The target is a bacterial type II toxin-antitoxin system mRNA interferase toxin of the RelE/StbE family.

Target sequence: MVNYKVLIKNSAEKELRFLPGMDLKRVVKRLARLSINPRPVGSEKLSGQNHYRIRQGNWRIIYSVNEQRKEVAIFRIGHRREVYRND

Starting nanobody, numbered sequentially along the chain: EVKLVESGGGLVQPGGSLRLSCAASGRGFRSYNIGWYRQTPGKQRDLVAGITRFGVEEYGDSVKGRFTISRDNTKNTVYLQMNSLKPEDTAVYYCAATKLLAGFPSHADYWGQGTQVTVSS

The two are predicted to dock like this:
Amino acid sequence: MVNYKVLIKNSAEKELRFLPGMDLKRVVKRLARLSINPRPVGSEKLSGQNHYRIRQGNWRIIYSVNEQRKEVAIFRIGHRREVYRND
Amino acid sequence: EVKLVESGGGLVQPGGSLRLSCAASGRGFRSYNIGWYRQTPGKQRDLVAGITRFGVEEYGDSVKGRFTISRDNTKNTVYLQMNSLKPEDTAVYYCAATKLLAGFPSHADYWGQGTQVTVSS
């Protein structure tokens, strides 16, 4: 059985720590499954990039998969209702 | 970096209990996931139980319901409570630390030196 290392960018870890407590645990469990299957049911490859998106509840997670190094890197965790932008 | 020291191993009869401790020194204990692994001679180290820095627990199938992992960040210590011990639980038990977000692979950043657990009549 090939397992992937699941790594997280420092900025994404900060985003993760701000999630409500049960959401935090659910997201961590969802991300742990990427070590076994980095492209689970419901994953979506993002156009024009080597990135993937998955959901857990109201949270969206952006990550990349390096097949040569067997690594998953979590780049971003955000709420699906981001309704404004700062210029 | 972190240094890990296991304790609490010993000889116990089948059905007995032991509590293992993994004491960490050095910086950044709270930034690590901690796993307990066990190894018999000639075999790879197998994950027994793990606890992430977020408090998410994971257990090997053979120990679910019998073993409980916990962490105390104020004492920089992770515990493994082992109940209903069986002869097949006999092994050297290692604790290990990783900065991976999730999962407890067989390669970790830091390892303890191990503590022997022997379950026999």

Every structure and binding outcome here comes from computation rather than experiment.

The first mutant, A102M, was predicted to diminish binding sharply. In the starting design, which served as the reference, Ala102 in the binder's CDR3 loop rested against target Ala32. With methionine, no reliable bound arrangement emerged, perhaps because the longer side chain lacked room beside that helix.

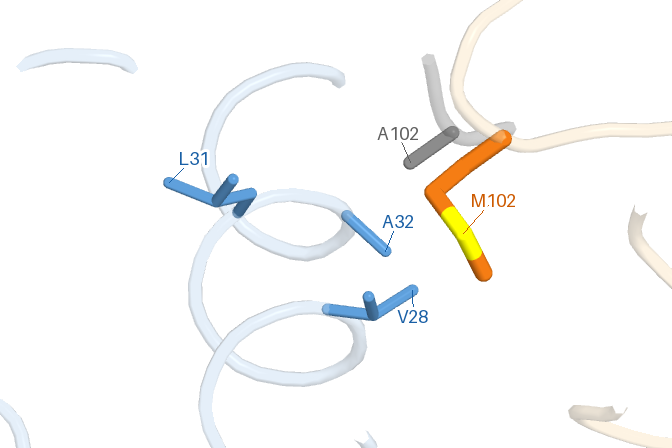
A102M is shown with the old side chain in gray, the new one in orange, and target Val28, Leu31 and Ala32 in blue. Here and below, any dashes link polar atoms that lie close in one sampled model; the description keeps to bonds found in a majority of the models.

F104T, also in CDR3, made the modelled interaction much stronger and became the reference. Phe104 had no consistent partner, and the smaller, polar threonine only grazed target Asn3. The gains lay elsewhere: binder Phe54 reached target Ile8, and binder Leu101 reached target Val28 and Ala32. The benefit may have come indirectly, through better seating of these hydrophobic side chains.

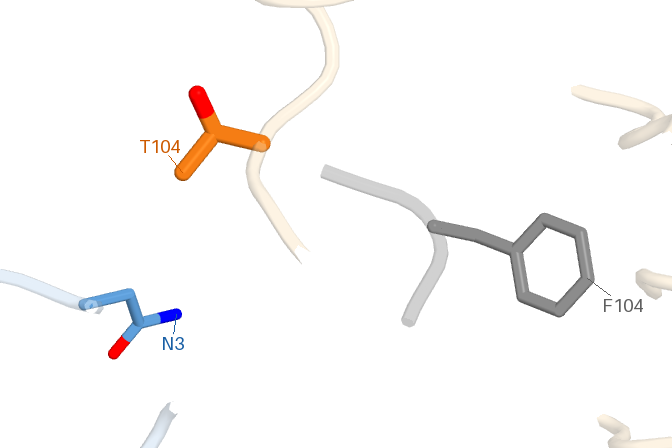
F104T is shown near target Asn3, with the old binder laid onto the new pose.

The CDR3 pair L100F+L101F was disfavored by the calculation. Phe100 kept leucine's contacts with target Lys5 and Leu7. Phe101 retained the backbone hydrogen bond to target Val6 but lost target Leu31 and Ala32, while binder Ala102 lost its own backbone bond to Val6. Rigid rings may have fitted this surface less well, although neither edit could be blamed alone.

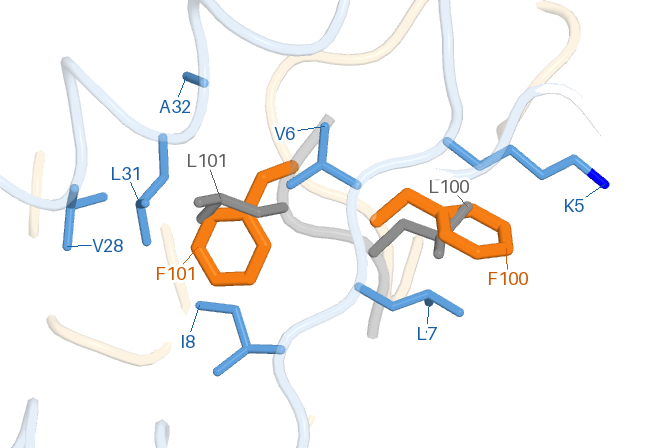
L100F+L101F is shown with target Lys5 through Ile8, Val28, Leu31 and Ala32.

With E57R+G103H, the modelled interaction got stronger, and both edits were carried forward. Arg57 in CDR2 only brushed target Lys29, as glutamate had, and His103 in CDR3 gave up glycine's faint contacts with target Tyr4 and Ser35. Binder Ala102 left target Val6 and, along with binder Thr104, met target Val2. These shifts did not clearly explain the gain.

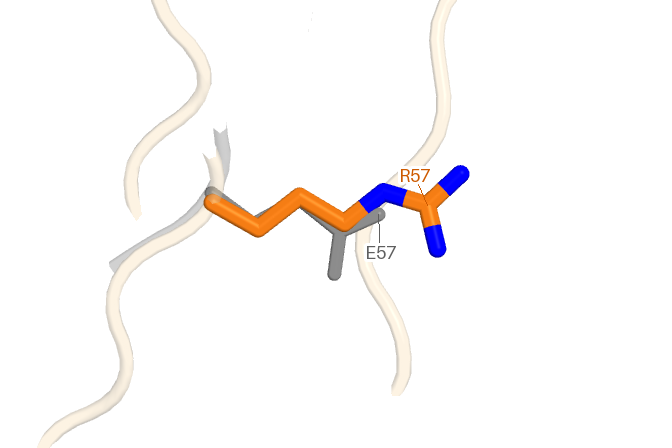
E57R is shown with no target residue close enough to draw.

V56D in CDR2 weakened the modelled interaction. Valine had lain against target Lys25, Val28 and Lys29; aspartate formed a salt bridge with Lys29 but lost Lys25. Lysine has a long hydrocarbon stem beneath its charge, so this patch probably rewarded nonpolar packing more than an added ion pair.

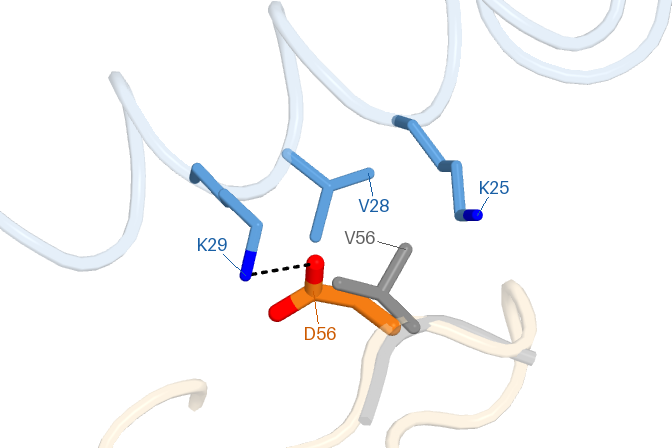
V56D is shown beside target Lys25, Val28 and Lys29.

The calculation strongly disfavored R53Y in CDR2. Arg53 had formed a salt bridge with target Glu13, despite lying near the similarly charged target Arg17. Tyrosine still touched Glu13 and hydrogen-bonded to it, but a neutral partner apparently could not replace the charge pairing. Binder Val56 also lost contact with target Lys29.

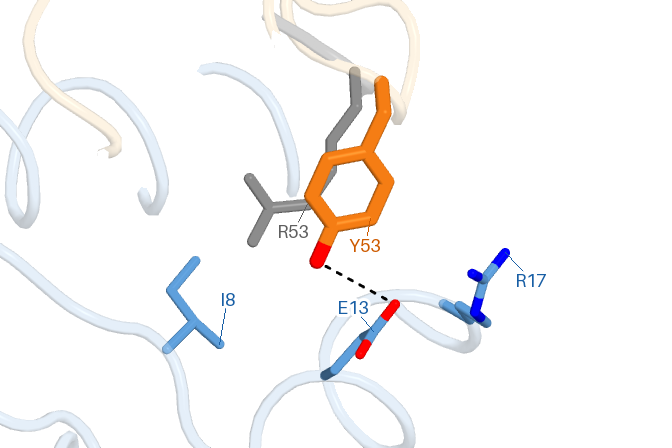
R53Y is shown with target Ile8, Glu13 and Arg17.

R53H+L100R was predicted to diminish binding greatly, and the mutant could not be placed on the target with confidence. It removed the arginine that paired with target Glu13 and put a positive charge where Leu100 had met target Lys5 and Leu7. Either change could have been costly.

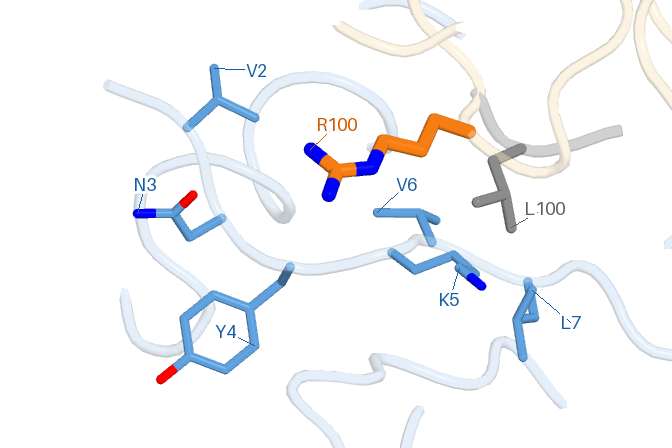
L100R is shown along target residues Val2 through Leu7.

L100I left the modelled interaction much weaker. Leucine had lain against target Lys5 and Leu7, whereas its isomer gave no dependable complex to inspect. Isoleucine branches closer to the backbone, which might have disturbed the neighboring hydrogen bond between binder Leu101 and target Val6.

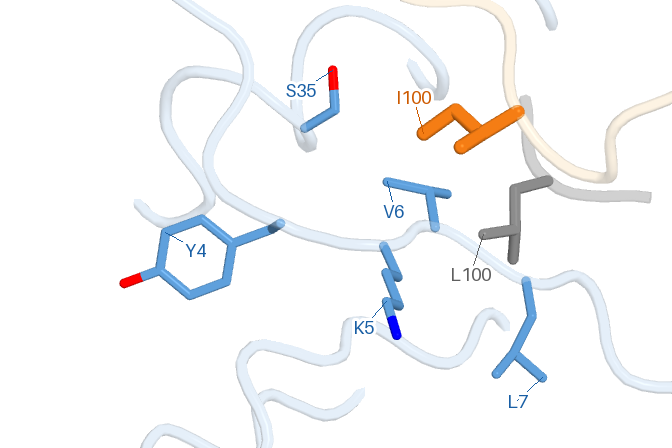
L100I is shown on the earlier design's pose, with target Tyr4 through Leu7 and Ser35.

The reversion T104F left predicted binding about the same, so the reference kept threonine. Contact at this position moved from target Val2 to Asn3, and binder His107 gained a hydrogen bond to that asparagine's backbone. The large earlier advantage of threonine thus seemed to depend on the surrounding sequence, which had since changed at binder positions 57 and 103.

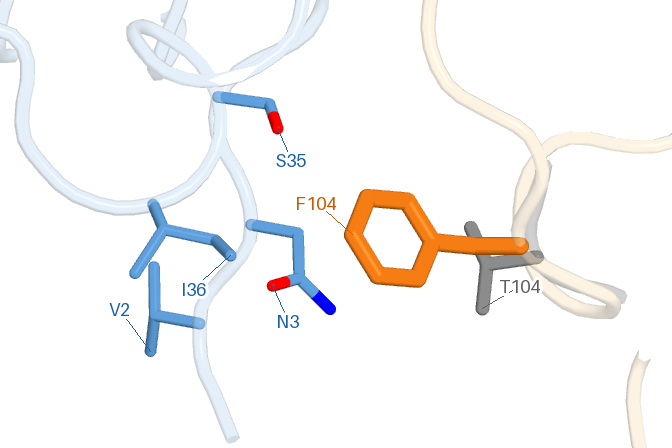
T104F is shown with target Val2, Asn3, Ser35 and Ile36.

R57N was neither favored nor disfavored by the calculation, and arginine stayed. Both side chains merely skimmed target Lys29, suggesting that length and charge mattered little at this edge of CDR2.

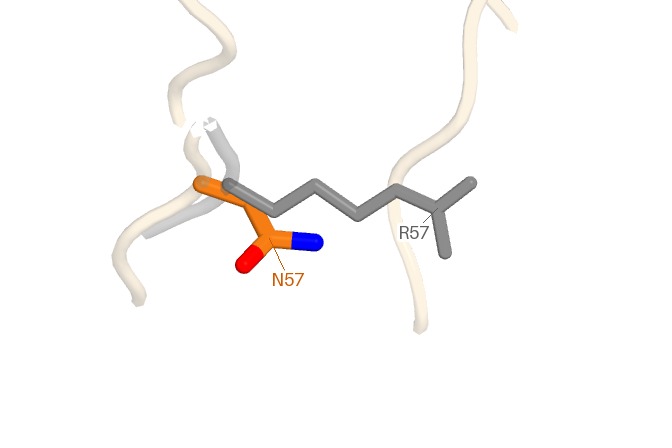
R57N is shown without target residues, none being close enough.

For F54M+A102I, predicted binding fell steeply, and no trustworthy complex emerged. Phe54 in CDR2 had nestled among target Ile8, Glu13, Leu16, Arg17, Leu24 and Val28, a site that flexible methionine might fill less well than a broad ring. However, enlarging binder Ala102, which had touched target Val2, could also have accounted for the loss.

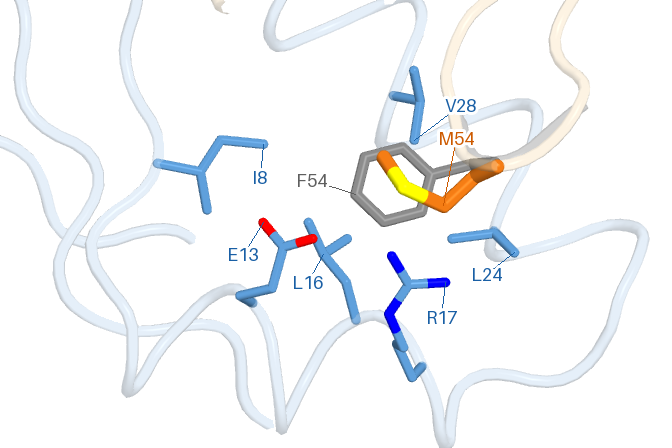
F54M is shown on the earlier design's pose, among target Ile8, Glu13, Leu16, Arg17, Leu24 and Val28.

R53N+A102G was heavily disfavored by the calculation. Asn53 made hydrogen bonds with target Glu13 and Arg17 but no salt bridge, and Gly102 lost alanine's contact with target Val2. Binder Val56 also slipped off target Lys25 and Lys29. Lost charge pairing and a floppier CDR3 were both plausible causes.

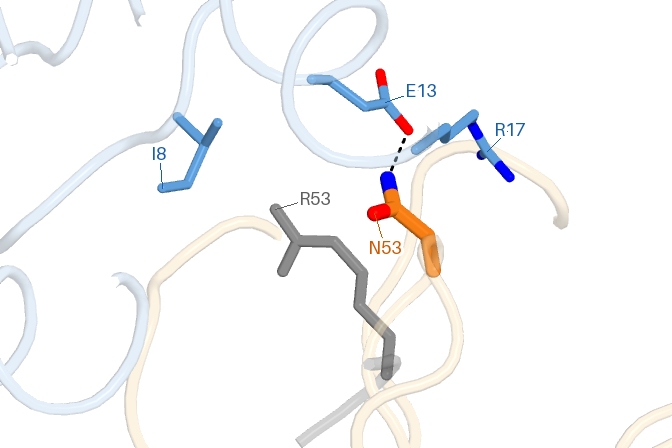
R53N is shown beside target Ile8, Glu13 and Arg17.

The modelled interaction got weaker with T52V in CDR2. Threonine and valine are similar in shape, and each made only glancing contact with target Val28, but binder Phe54 lost its packing against that residue. The threonine hydroxyl may have helped hold the loop in position.

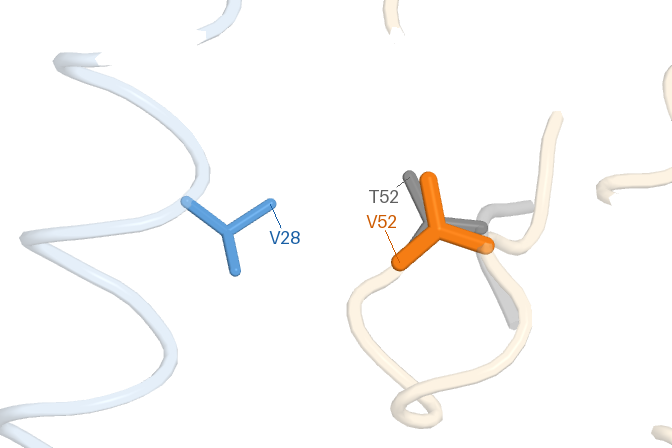
T52V is shown next to target Val28.

R53N+T104F was predicted to diminish binding severely and yielded no reliable placement. Arg53 had paired with target Glu13, and Thr104 had touched target Val2. Because T104F alone had been neutral in the same reference, losing the arginine was the likelier cause.

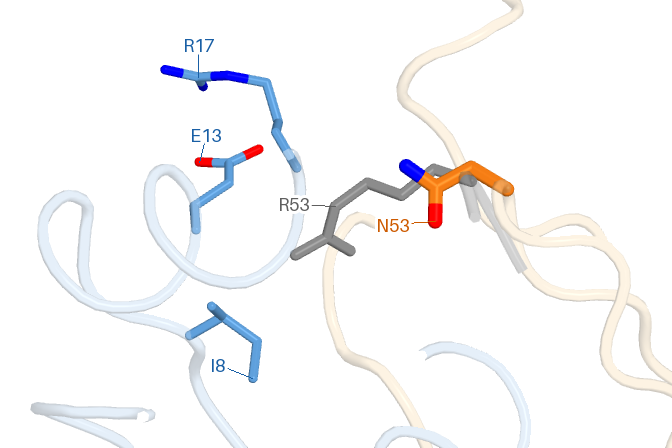
The R53N edit of this pair is shown with target Ile8, Glu13 and Arg17.

On its own, R53H made the modelled interaction much weaker. Histidine, shorter than arginine and mostly uncharged at neutral pH, replaced the salt bridge to target Glu13 with a hydrogen bond, while binder Phe54 lost target Val28. As with tyrosine, the result pointed to a need for arginine's charge, and perhaps its reach.

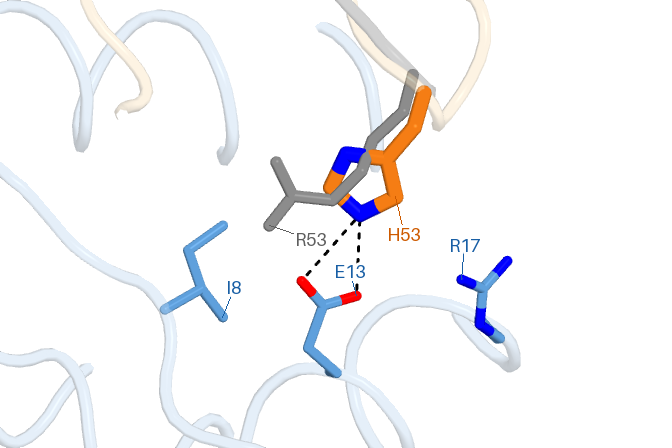
R53H is shown near target Ile8, Glu13 and Arg17.

A102Q was strongly disfavored by the calculation. Glutamine traded alanine's contact with target Val2 for target Val6 and Ser35. Meanwhile, binder Leu101 lost both its packing and its backbone hydrogen bond with Val6, and binder His107 left target Lys5. The larger side chain appeared to pry CDR3 away from the target strand.

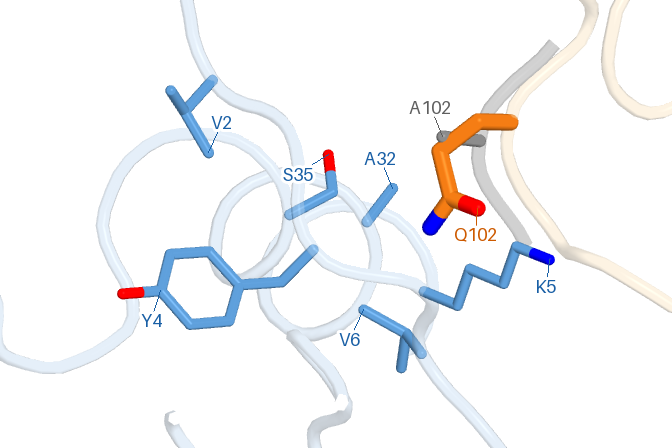
A102Q is shown with target Val2, Tyr4, Lys5, Val6, Ala32 and Ser35.

L100D was predicted to boost binding and became the reference. Aspartate gave up leucine's contact with target Leu7, stayed against target Lys5 and added a hydrogen bond to the backbone of target Val6. Binder Arg57 and His107 gained hydrogen bonds to target Lys29 and Asn3, respectively. A short hydrogen-bond acceptor probably suited the exposed strand edge, and the nearby lysine may have welcomed its charge, although no salt bridge appeared.

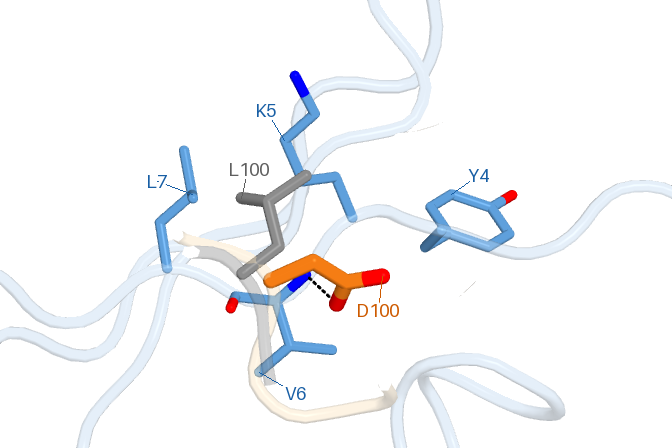
L100D is shown along target Tyr4, Lys5, Val6 and Leu7.

Predicted binding was essentially unchanged by R57E, which was not adopted. Arg57's backbone hydrogen bond with target Lys29 gave way to a marginal touch. Tolerance of a full charge reversal hinted that G103H had mattered more in the earlier pair, though that edit was never tested alone.

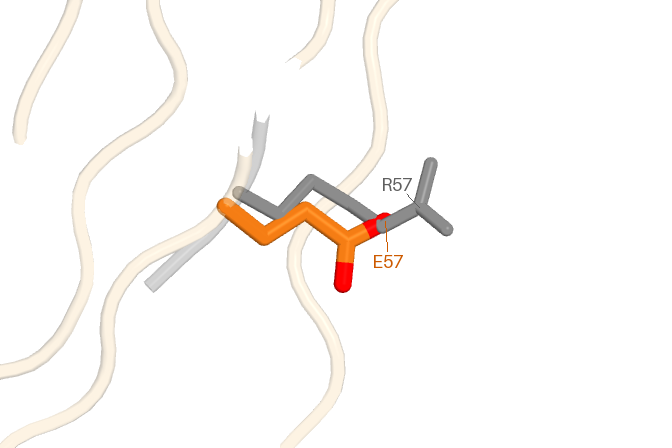
R57E is shown with no target residue near enough to include.

With A102W, the modelled interaction became far weaker. Alanine had only grazed target Ala32 and Ser35 in this reference, whereas tryptophan pressed against both and reached target Ile36. Binder Arg57 lost its hydrogen bond to target Lys29. The contacts alone did not explain so large a loss, but accommodating the bulky ring may have strained the loop.

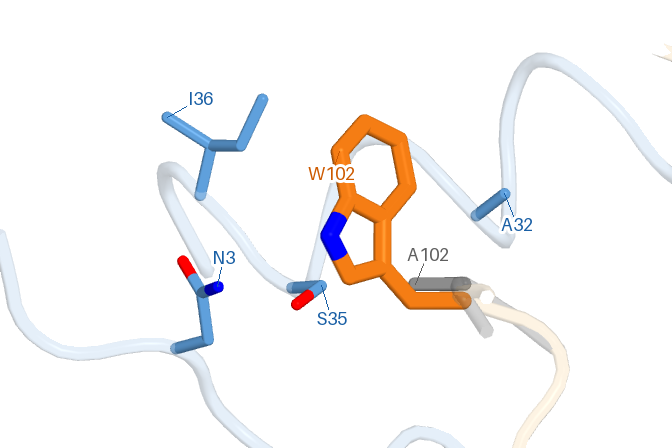
A102W is shown with target Asn3, Ala32, Ser35 and Ile36.

The best design overall carried E57R+L100D+G103H+F104T and was predicted to bind much more strongly than the starting nanobody, with a confidently modelled interface.

Final sequence: EVKLVESGGGLVQPGGSLRLSCAASGRGFRSYNIGWYRQTPGKQRDLVAGITRFGVREYGDSVKGRFTISRDNTKNTVYLQMNSLKPEDTAVYYCAATKDLAHTPSHADYWGQGTQVTVSS

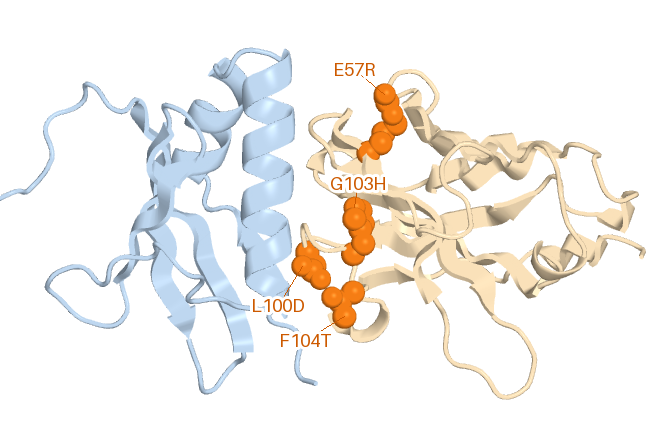
The final complex is shown with the target in pale blue, the binder in pale orange and the side chains that differ from the start as orange spheres.

The predictions favored a binder that held the target's helices with CDR2 and its N-terminal strand with CDR3. In CDR2, that meant arginine at 53 to pair with target Glu13, nonpolar valine at 56 against target Lys25, Val28 and Lys29, and threonine at 52. Binder Phe54 supplied a ring against target Leu16, Arg17 and Leu24, though it was never varied alone.

In CDR3, the calculation preferred aspartate at 100 and retained leucine at 101, both hydrogen-bonded to the backbone of target Val6, with the leucine also packed against target Ile8 and Leu31. Small alanine remained the choice at 102. Binder Thr104 and His107 ended up hydrogen-bonded to target Asn3, although threonine's advantage depended on context, and binder position 57 tolerated positive, neutral and negative side chains.

The changes to avoid, according to the predictions, were a neutral residue at binder position 53, valine at 52, aspartate at 56, isoleucine at 100, paired phenylalanines at 100 and 101, and added bulk at 102, even when it created new contacts.